Side-chain chemistry of a minibinder against flavoprotein WrbA

A binder to this site on WrbA, a betaproteobacterial flavoprotein, has to cover a surface of mostly small or nonpolar residues while accommodating acidic side chains, which are costly to remove from water. Here a 76-residue minibinder addresses that problem, and each candidate adds mutations to the working design, the best one so far. Every structure and binding effect described is computed rather than measured.

Target sequence: MKRLLIVYHTQSGRTQRLAEAALAGAREIDDVSSVLRRAFDTTLDDLLGADALLLGTPENFGTMSGALKDLFDRTYEPAAGRMEGRPYAVFVSAGNDGRGAQAQIERIATGYGWKAVAPAHIARGEVQAGDLDACRELGATLAAGLSIGAF

Starting binder sequence: MDFKGPKVIETKENYIIVRSKNNLYLIEKRDGYFEVYLIKERKGDIIIKEHLESVKYKRDRHFYIFVYNFIKKLSQ

The predicted pose of the binder on its target:
Amino acid sequence: MKRLLIVYHTQSGRTQRLAEAALAGAREIDDVSSVLRRAFDTTLDDLLGADALLLGTPENFGTMSGALKDLFDRTYEPAAGRMEGRPYAVFVSAGNDGRGAQAQIERIATGYGWKAVAPAHIARGEVQAGDLDACRELGATLAAGLSIGAF
Amino acid sequence: MDFKGPKVIETKENYIIVRSKNNLYLIEKRDGYFEVYLIKERKGDIIIKEHLESVKYKRDRHFYIFVYNFIKKLSQ
Repeated sequence: MKRLLIVYHTQSGRTQRLAEAALAGAREIDDVSSVLRRAFDTTLDDLLGADALLLGTPENFGTMSGALKDLFDRTYEPAAGRMEGRPYAVFVSAGNDGRGAQAQIERIATGYGWKAVAPAHIARGEVQAGDLDACRELGATLAAGLSIGAF
Repeated sequence: MDFKGPKVIETKENYIIVRSKNNLYLIEKRDGYFEVYLIKERKGDIIIKEHLESVKYKRDRHFYIFVYNFIKKLSQ
């Protein structure tokens, strides 16, 4: 059974709502195991065991959360050469931008050899129904891609 | 016989080919639509096909969900 790992950090609960929507969408796909983890609780083994990744963060000061950066700092070197080609996508909760956090995650993902397989979603301001729908679709898309063997 | 249900046998940026029993289906993204064809004959780059369905989509990322649902429907 293929595994989708959704990793996130949240401060105000905004990113948590996006992550829960992504999980709900992913779980519409019957033959993929989808799990949600906070960045501080995520281990190297969790990453290595994931067939696909969703990475969620608030944007703080134009960048990703410290918790998500900590995960990268702990896992980058031990994962070297072991995760080439892993599909991923990103979601961000931001005030009025979100592109800084997105860009930094994507730069780091290139270092792991991960492959972006869907456009990031950036929720700006209050989380709205459209943001929840987009994240639900994002989760379902990655899970469906794993199920059908597209990646 | 190592027969399983419907299976994706080819994936490219804008299309996916699904095998189900003796049939090959081409599913393409074209101009805001997911287009479904039954492949009649395939020789290299030449595909002779019968159009079965056009489904309007809102976002490219719906493509894998559409193919997943198509495979599920073929399995019934």

Mutations are always in the binder, and residues numbered above 76 always belong to the target. Initially, the binder's helix lays Tyr64, Ile65, Val67, Tyr68 and Ile71 against the target stretch from Ala140 to Phe151, assisted by Val8 and Thr11 on the first strand. Binder Arg59, Arg61 and His62 meet Glu137, while binder Lys72 pairs with target Asp30.

Carrying arginine 59 to valine and isoleucine 65 to valine, the binder forms a predicted interaction that roughly matches the starting one. Loop position 59 gives up its salt bridge to Glu137, and the shorter Val65 keeps Ala140 but loses Thr141. Neither lost contact seems essential, and the starting sequence remains the working design.

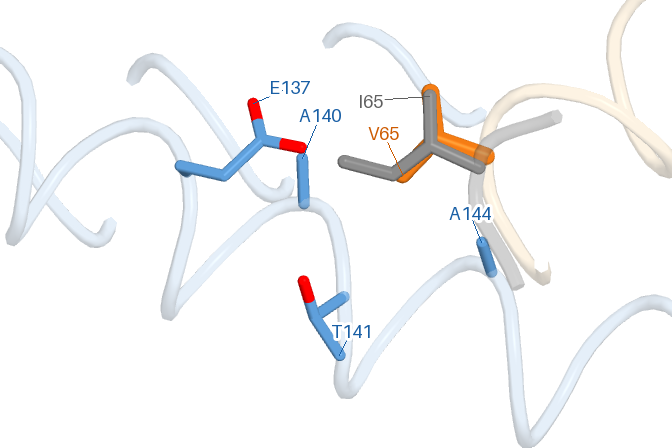
Isoleucine 65 to valine near target Ala140 and Thr141, with the old side chain gray, the new one orange and target residues blue. Only one of the repeated predictions is pictured each time, with dashes for its possible hydrogen bonds; the text follows the consensus of the predictions, so the two can differ.

With lysine 29 to isoleucine and arginine 61 to phenylalanine in place, predicted binding rises. Helix position 61 trades its salt bridge to Glu137 and backbone hydrogen bond to Thr141 for a ring resting against Ala118, Pro119 and Thr141. Burying this nonpolar patch probably explains the gain, since binder position 29 makes no lasting target contact, although the two mutations are not tested apart. Both enter the working design.

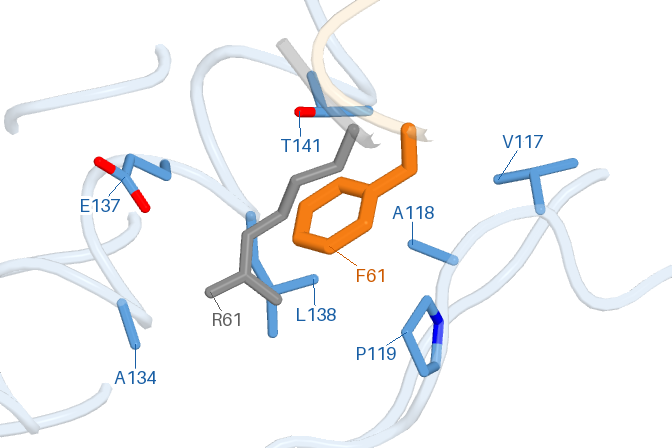
Arginine 61 to phenylalanine, with target Ala118, Pro119, Glu137 and Thr141.

Changing phenylalanine 61 to glycine and tyrosine 64 to asparagine is expected to weaken binding greatly. Gly61 offers only a backbone hydrogen bond to Thr141. Asn64 bonds to the backbone of that residue and reaches Ile148, but abandons Ala150 and Phe151. These gains apparently cannot replace the aromatic rings, and glycine may also loosen the helix. Neither mutation is kept.

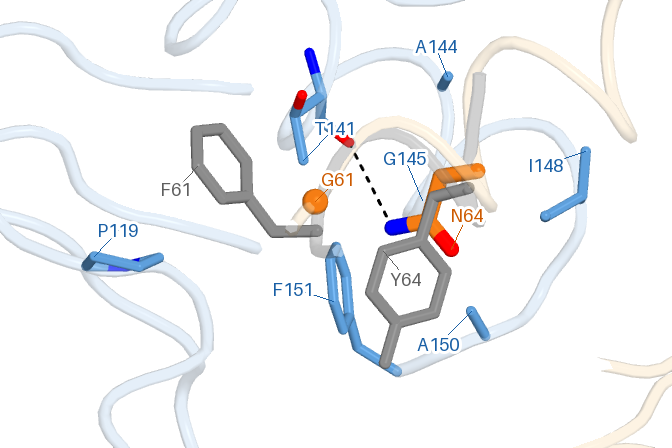
Phenylalanine 61 to glycine and tyrosine 64 to asparagine, with target Pro119, Thr141 and Phe151.

Carrying threonine 11 to leucine, isoleucine 16 to tryptophan and tyrosine 64 to glutamine, the binder forms a far weaker modelled interaction than the working design. On the strands, Leu11 retains Ala150 and Trp16 settles against Ile148 and Ala150. Gln64, like asparagine, loses Ala150 and Phe151, which suggests that the missing ring is the main cost. The candidate is discarded.

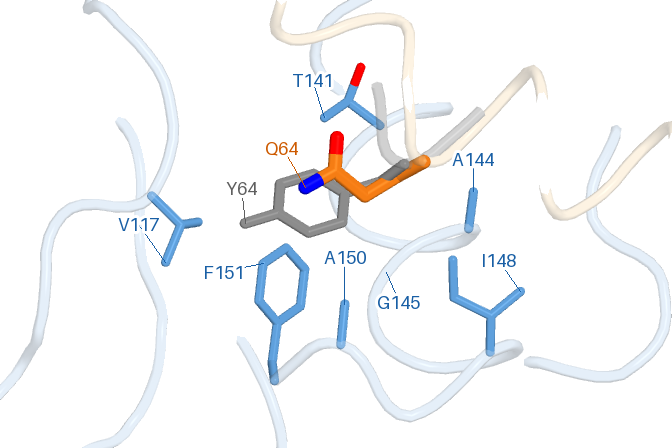
Tyrosine 64 to glutamine, with target Ala144, Gly145, Ala150 and Phe151.

With arginine 30 to lysine, isoleucine 65 to valine and isoleucine 71 to methionine in place, computed binding rises. Val65 keeps Ala140 and exchanges Thr141 for Ala144, Met71 preserves the contact with Ile148, and binder Phe61 now also reaches Leu138. Binder position 30 stays out of contact. The helix may sit more snugly, but no single mutation can be credited. All three are carried forward.

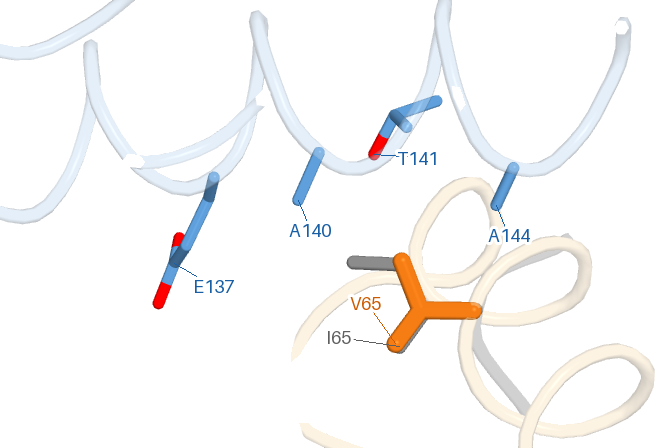
Isoleucine 65 to valine, with target Ala140, Thr141 and Ala144.

Together, aspartate 2 to proline, asparagine 22 to aspartate and phenylalanine 61 to arginine are predicted to weaken binding. Neither loop position, 2 or 22, engages the target. Arg61 recovers the Glu137 salt bridge but leaves the nonpolar patch and approaches the similarly charged Arg136, probably a poor exchange. The working design stands.

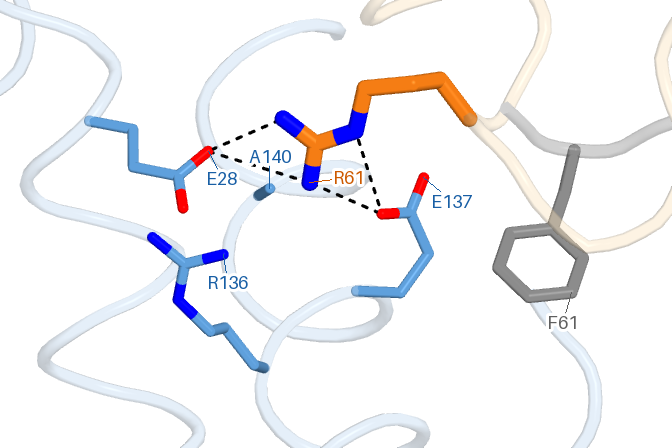
Phenylalanine 61 to arginine near target Arg136 and Glu137, with the old binder superimposed on the new pose.

Carrying arginine 59 to serine and phenylalanine 61 to arginine, the binder has a weaker predicted hold on the target. Position 59 has no lasting contact in either design. Arg61 bonds with Glu137 and Thr141, yet the ring's packing is gone and binder Tyr68 slips from Ala144 and Ile148. Polar bonds seem insufficient compensation, and both mutations are dropped.

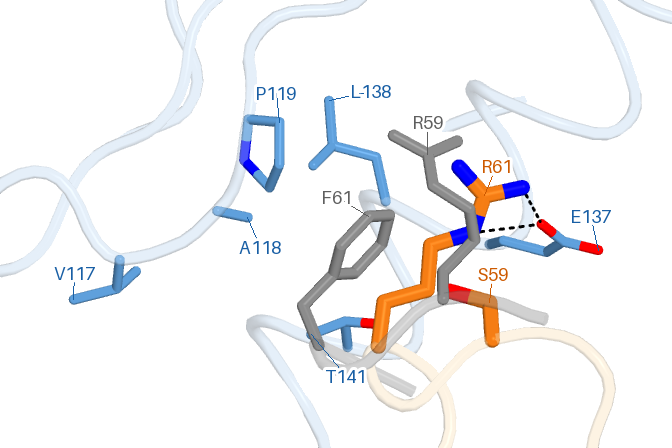
Arginine 59 to serine and phenylalanine 61 to arginine, with target Pro119, Glu137 and Thr141.

With methionine 1 to serine and lysine 12 to arginine in place, predicted binding stays about level. This is consistent with their locations, at the terminus and on the first strand, where neither old nor new side chains engage the target. Neither is adopted.

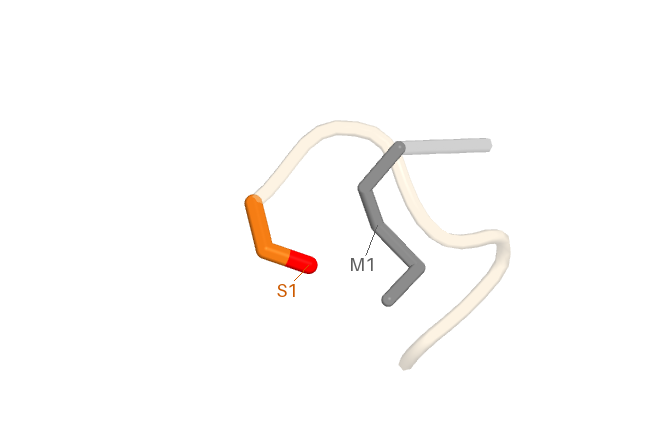
Methionine 1 to serine, with the old binder overlaid on the new pose and no target residue near enough to draw.

Changing isoleucine 48 to valine and histidine 62 to leucine is expected to leave binding essentially unchanged. Strand position 48 is outside the interface. On the helix, Leu62 still leans against Glu137 without histidine's hydrogen bond, and binder Phe61 gains contact with that glutamate. The bond appears dispensable, and the working design stays as it is.

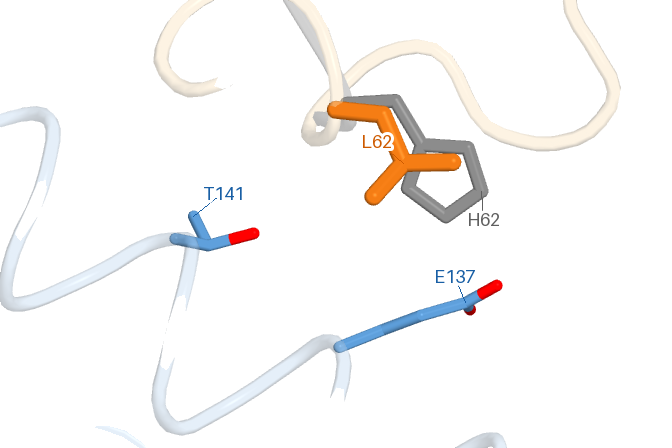
Histidine 62 to leucine, with target Glu137 and Thr141.

Carrying methionine 1 to serine, aspartate 2 to proline and tyrosine 25 to lysine, the binder forms a much weaker predicted interaction. None of these positions holds the target, and the shifts elsewhere, including binder Phe61 losing Leu138, do not readily explain so large a drop. Tyr25, on the third strand, may support the binder's own fold. The candidate is set aside.

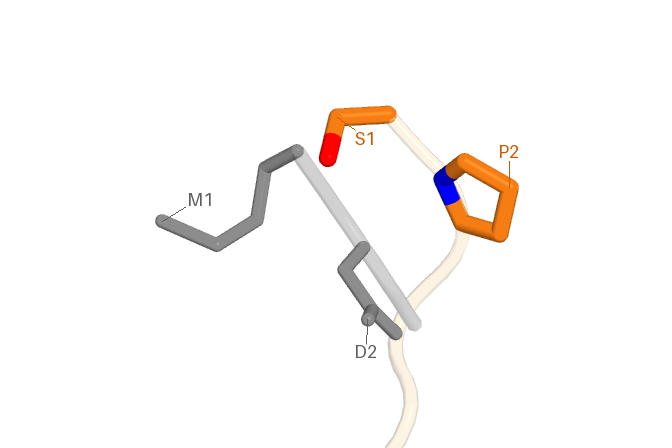
Methionine 1 to serine and aspartate 2 to proline, with no target residue within drawing range.

With valine 65 to threonine and lysine 72 to glutamate in place, modelled binding falls sharply. The charge reversal removes the salt bridge to target Asp30, and binder Tyr68 loses its hydrogen bonds to the same residue. Thr65 retains valine's contacts but brings a hydroxyl toward nonpolar Ala140 and Ala144. Either mutation could contribute, and neither is retained.

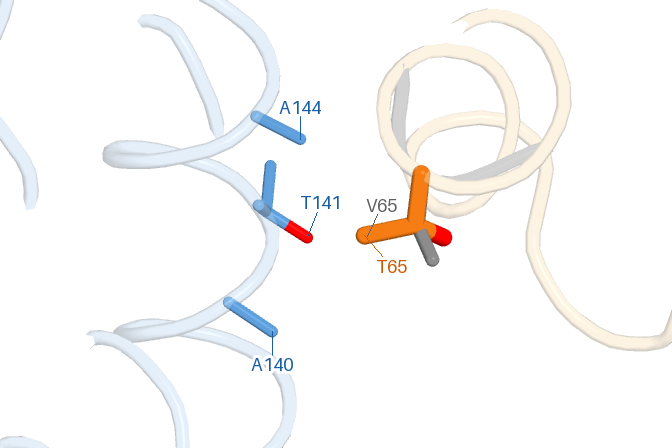
Valine 65 to threonine, with target Ala140, Thr141 and Ala144.

The combination of arginine 59 to tyrosine, phenylalanine 61 to leucine and histidine 62 to asparagine is predicted to weaken binding. Tyr59 and Asn62 only graze Glu137. Leu61 lies against Glu137 and Thr141 but misses Ala118, Pro119 and Leu138, suggesting that this patch selects for shape as well as hydrophobicity. The working design is unchanged.

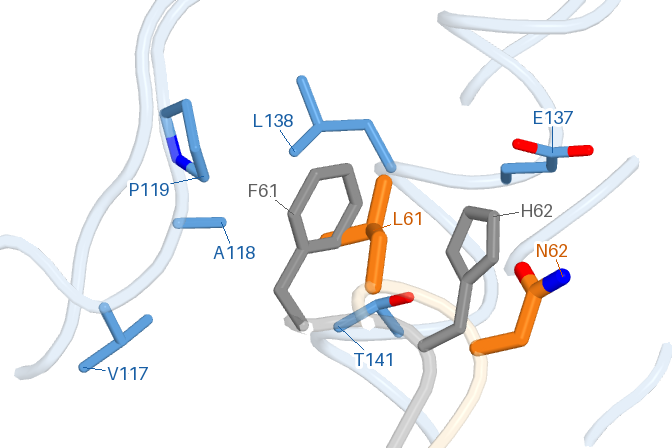
Phenylalanine 61 to leucine and histidine 62 to asparagine, with target Pro119, Glu137 and Thr141.

Carrying threonine 11 to isoleucine, phenylalanine 61 to tryptophan and tyrosine 68 to alanine, the binder forms a far weaker computed interaction. Ile11 adds Gly149, while Trp61 keeps Ala118 and Pro119 but loses Leu138 and Thr141. Ala68 surrenders tyrosine's broad packing, including target Ile29 and Ser147, and its hydrogen bonds to target Asp30. That truncation is plausibly the largest cost, and the candidate is rejected.

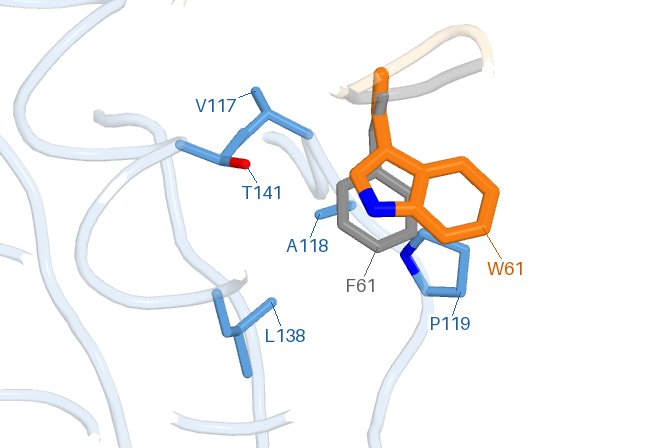
Phenylalanine 61 to tryptophan, with target Ala118, Pro119, Leu138 and Thr141.

With glutamate 53 to lysine and phenylalanine 61 to arginine in place, predicted binding falls. Strand position 53 has no target partner, and Arg61 merely brushes Glu137. Binder Val65 and Tyr68 both lose Ala144, as though the ring had helped seat the rest of the helix. Neither mutation goes forward.

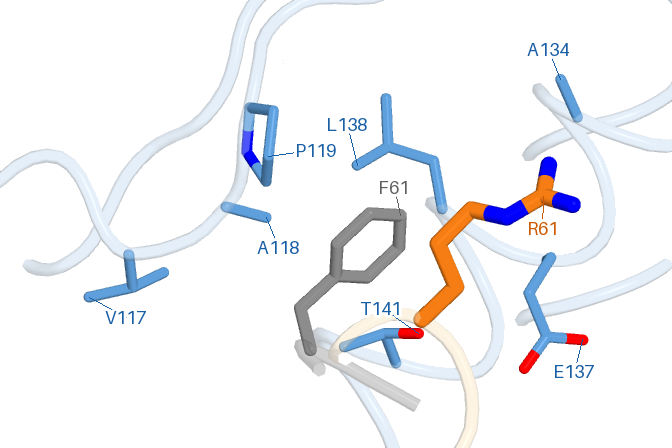
Phenylalanine 61 to arginine, with target Ala118, Pro119, Glu137 and Leu138.

Changing valine 8 to aspartate, threonine 11 to tyrosine and isoleucine 16 to valine is expected to weaken binding. Tyr11 gains hydrogen bonds to the backbone of Ile148 and Ala150, but Asp8, Val16 and binder Met71 all lose touch with Ile148. A carboxylate is probably a poor substitute for valine beside that hydrophobic residue. The working design is retained.

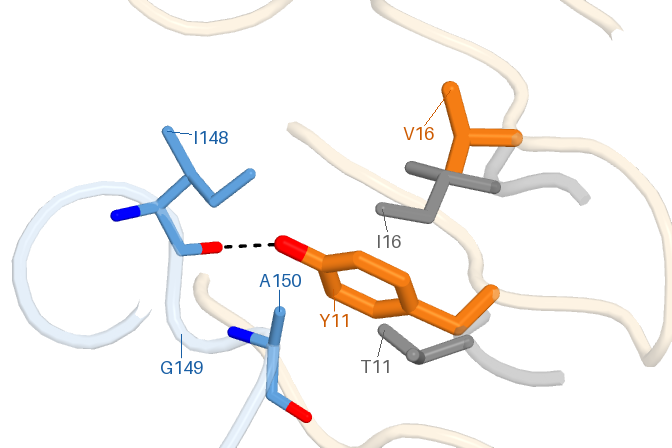
Threonine 11 to tyrosine and isoleucine 16 to valine, with target Ile148, Gly149 and Ala150.

Carrying tyrosine 64 to phenylalanine, valine 65 to alanine and tyrosine 68 to phenylalanine, the binder is predicted to bind far more weakly. Phe64 preserves the tyrosine's contacts, whereas Ala65 loses Ala140 and scarcely reaches Ala144. Phe68 keeps most of its packing but has no hydroxyl to offer target Asp30. Positions 65 and 68 are thus the likelier causes, and the candidate is discarded.

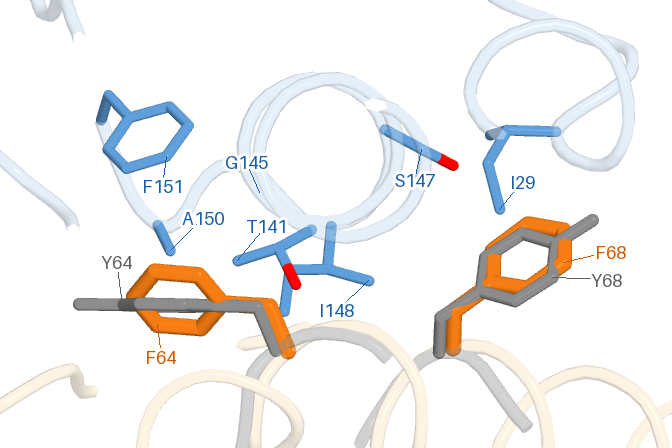
Tyrosines 64 and 68 to phenylalanine, with target Ile29, Ser147, Ile148 and Phe151.

With isoleucine 17 to valine and histidine 62 to leucine in place, computed binding holds roughly steady. Strand position 17 does not meet the target. Leu62 loses the hydrogen bond to Glu137, perhaps offset as binder Arg59 pairs with that glutamate and Phe61 moves against it. The mutations are not taken up.

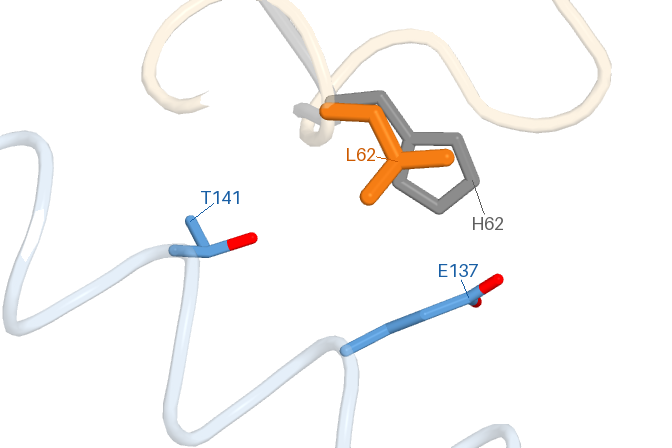
Histidine 62 to leucine beside target Glu137 and Thr141.

Together, lysine 12 to arginine, tyrosine 15 to arginine and histidine 62 to leucine are expected to make little difference to binding. Neither strand position engages the target, and the same rearrangement around Glu137 recurs, supporting the view that position 62 need not form a hydrogen bond. The working design stands.

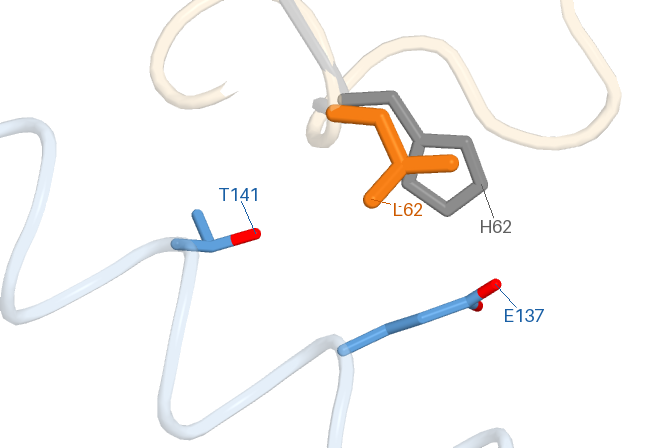
Target Glu137 and Thr141 alongside the mutation of histidine 62 to leucine.

Carrying threonine 11 to valine and phenylalanine 61 to arginine, the binder forms a weaker predicted interaction than the working design. Val11 touches Ala150 just as threonine does. Arg61 bridges to target Glu28 and Glu137, but even these charge pairs apparently fail to repay the loss of the nonpolar patch. The candidate is not kept.

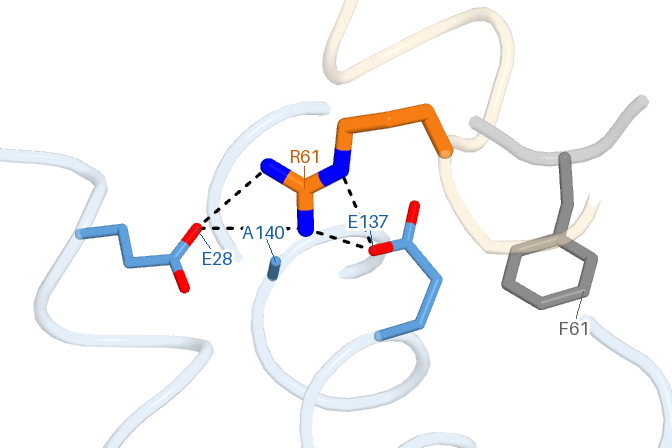
Phenylalanine 61 to arginine near target Glu28 and Glu137, with the old binder superimposed on the new pose.

The best design overall combines lysine 29 to isoleucine, arginine 30 to lysine, arginine 61 to phenylalanine, isoleucine 65 to valine and isoleucine 71 to methionine. Its predicted binding is far better than that of the starting design, and its interface is modelled with confidence.

Final binder sequence: MDFKGPKVIETKENYIIVRSKNNLYLIEIKDGYFEVYLIKERKGDIIIKEHLESVKYKRDFHFYVFVYNFMKKLSQ

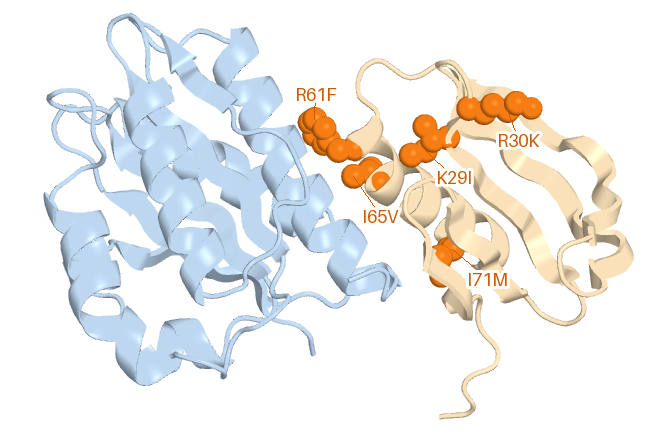
The final complex, with the target pale blue, the binder pale orange and side chains that differ from the start as orange spheres.

Against this target, the predictions favor a binder helix with aromatic residues at 61, 64 and 68, although mutations made in groups leave each individual role an inference. Phenylalanine suits 61, covering Ala118, Pro119, Leu138 and Thr141 more fully than arginine, glycine, leucine or tryptophan. Position 64 calls for a ring that reaches Ala150 and Phe151. Tyrosine at 68 combines packing with hydrogen bonds to target Asp30, which is also paired by lysine at 72. Valine at 65 fits against Ala140 and Ala144, and nonpolar side chains at 8, 67 and 71 surround Ile148.

Polar bonds from binder positions 59 and 62 to Glu137 appear optional. The predictions argue against trading aromatic packing for salt bridges, shrinking the rings to small or polar side chains, and placing acidic residues at 8 or 72. They also advise caution with threonine or alanine at 65, and with replacing a residue such as binder Tyr25 simply because it lies outside the interface.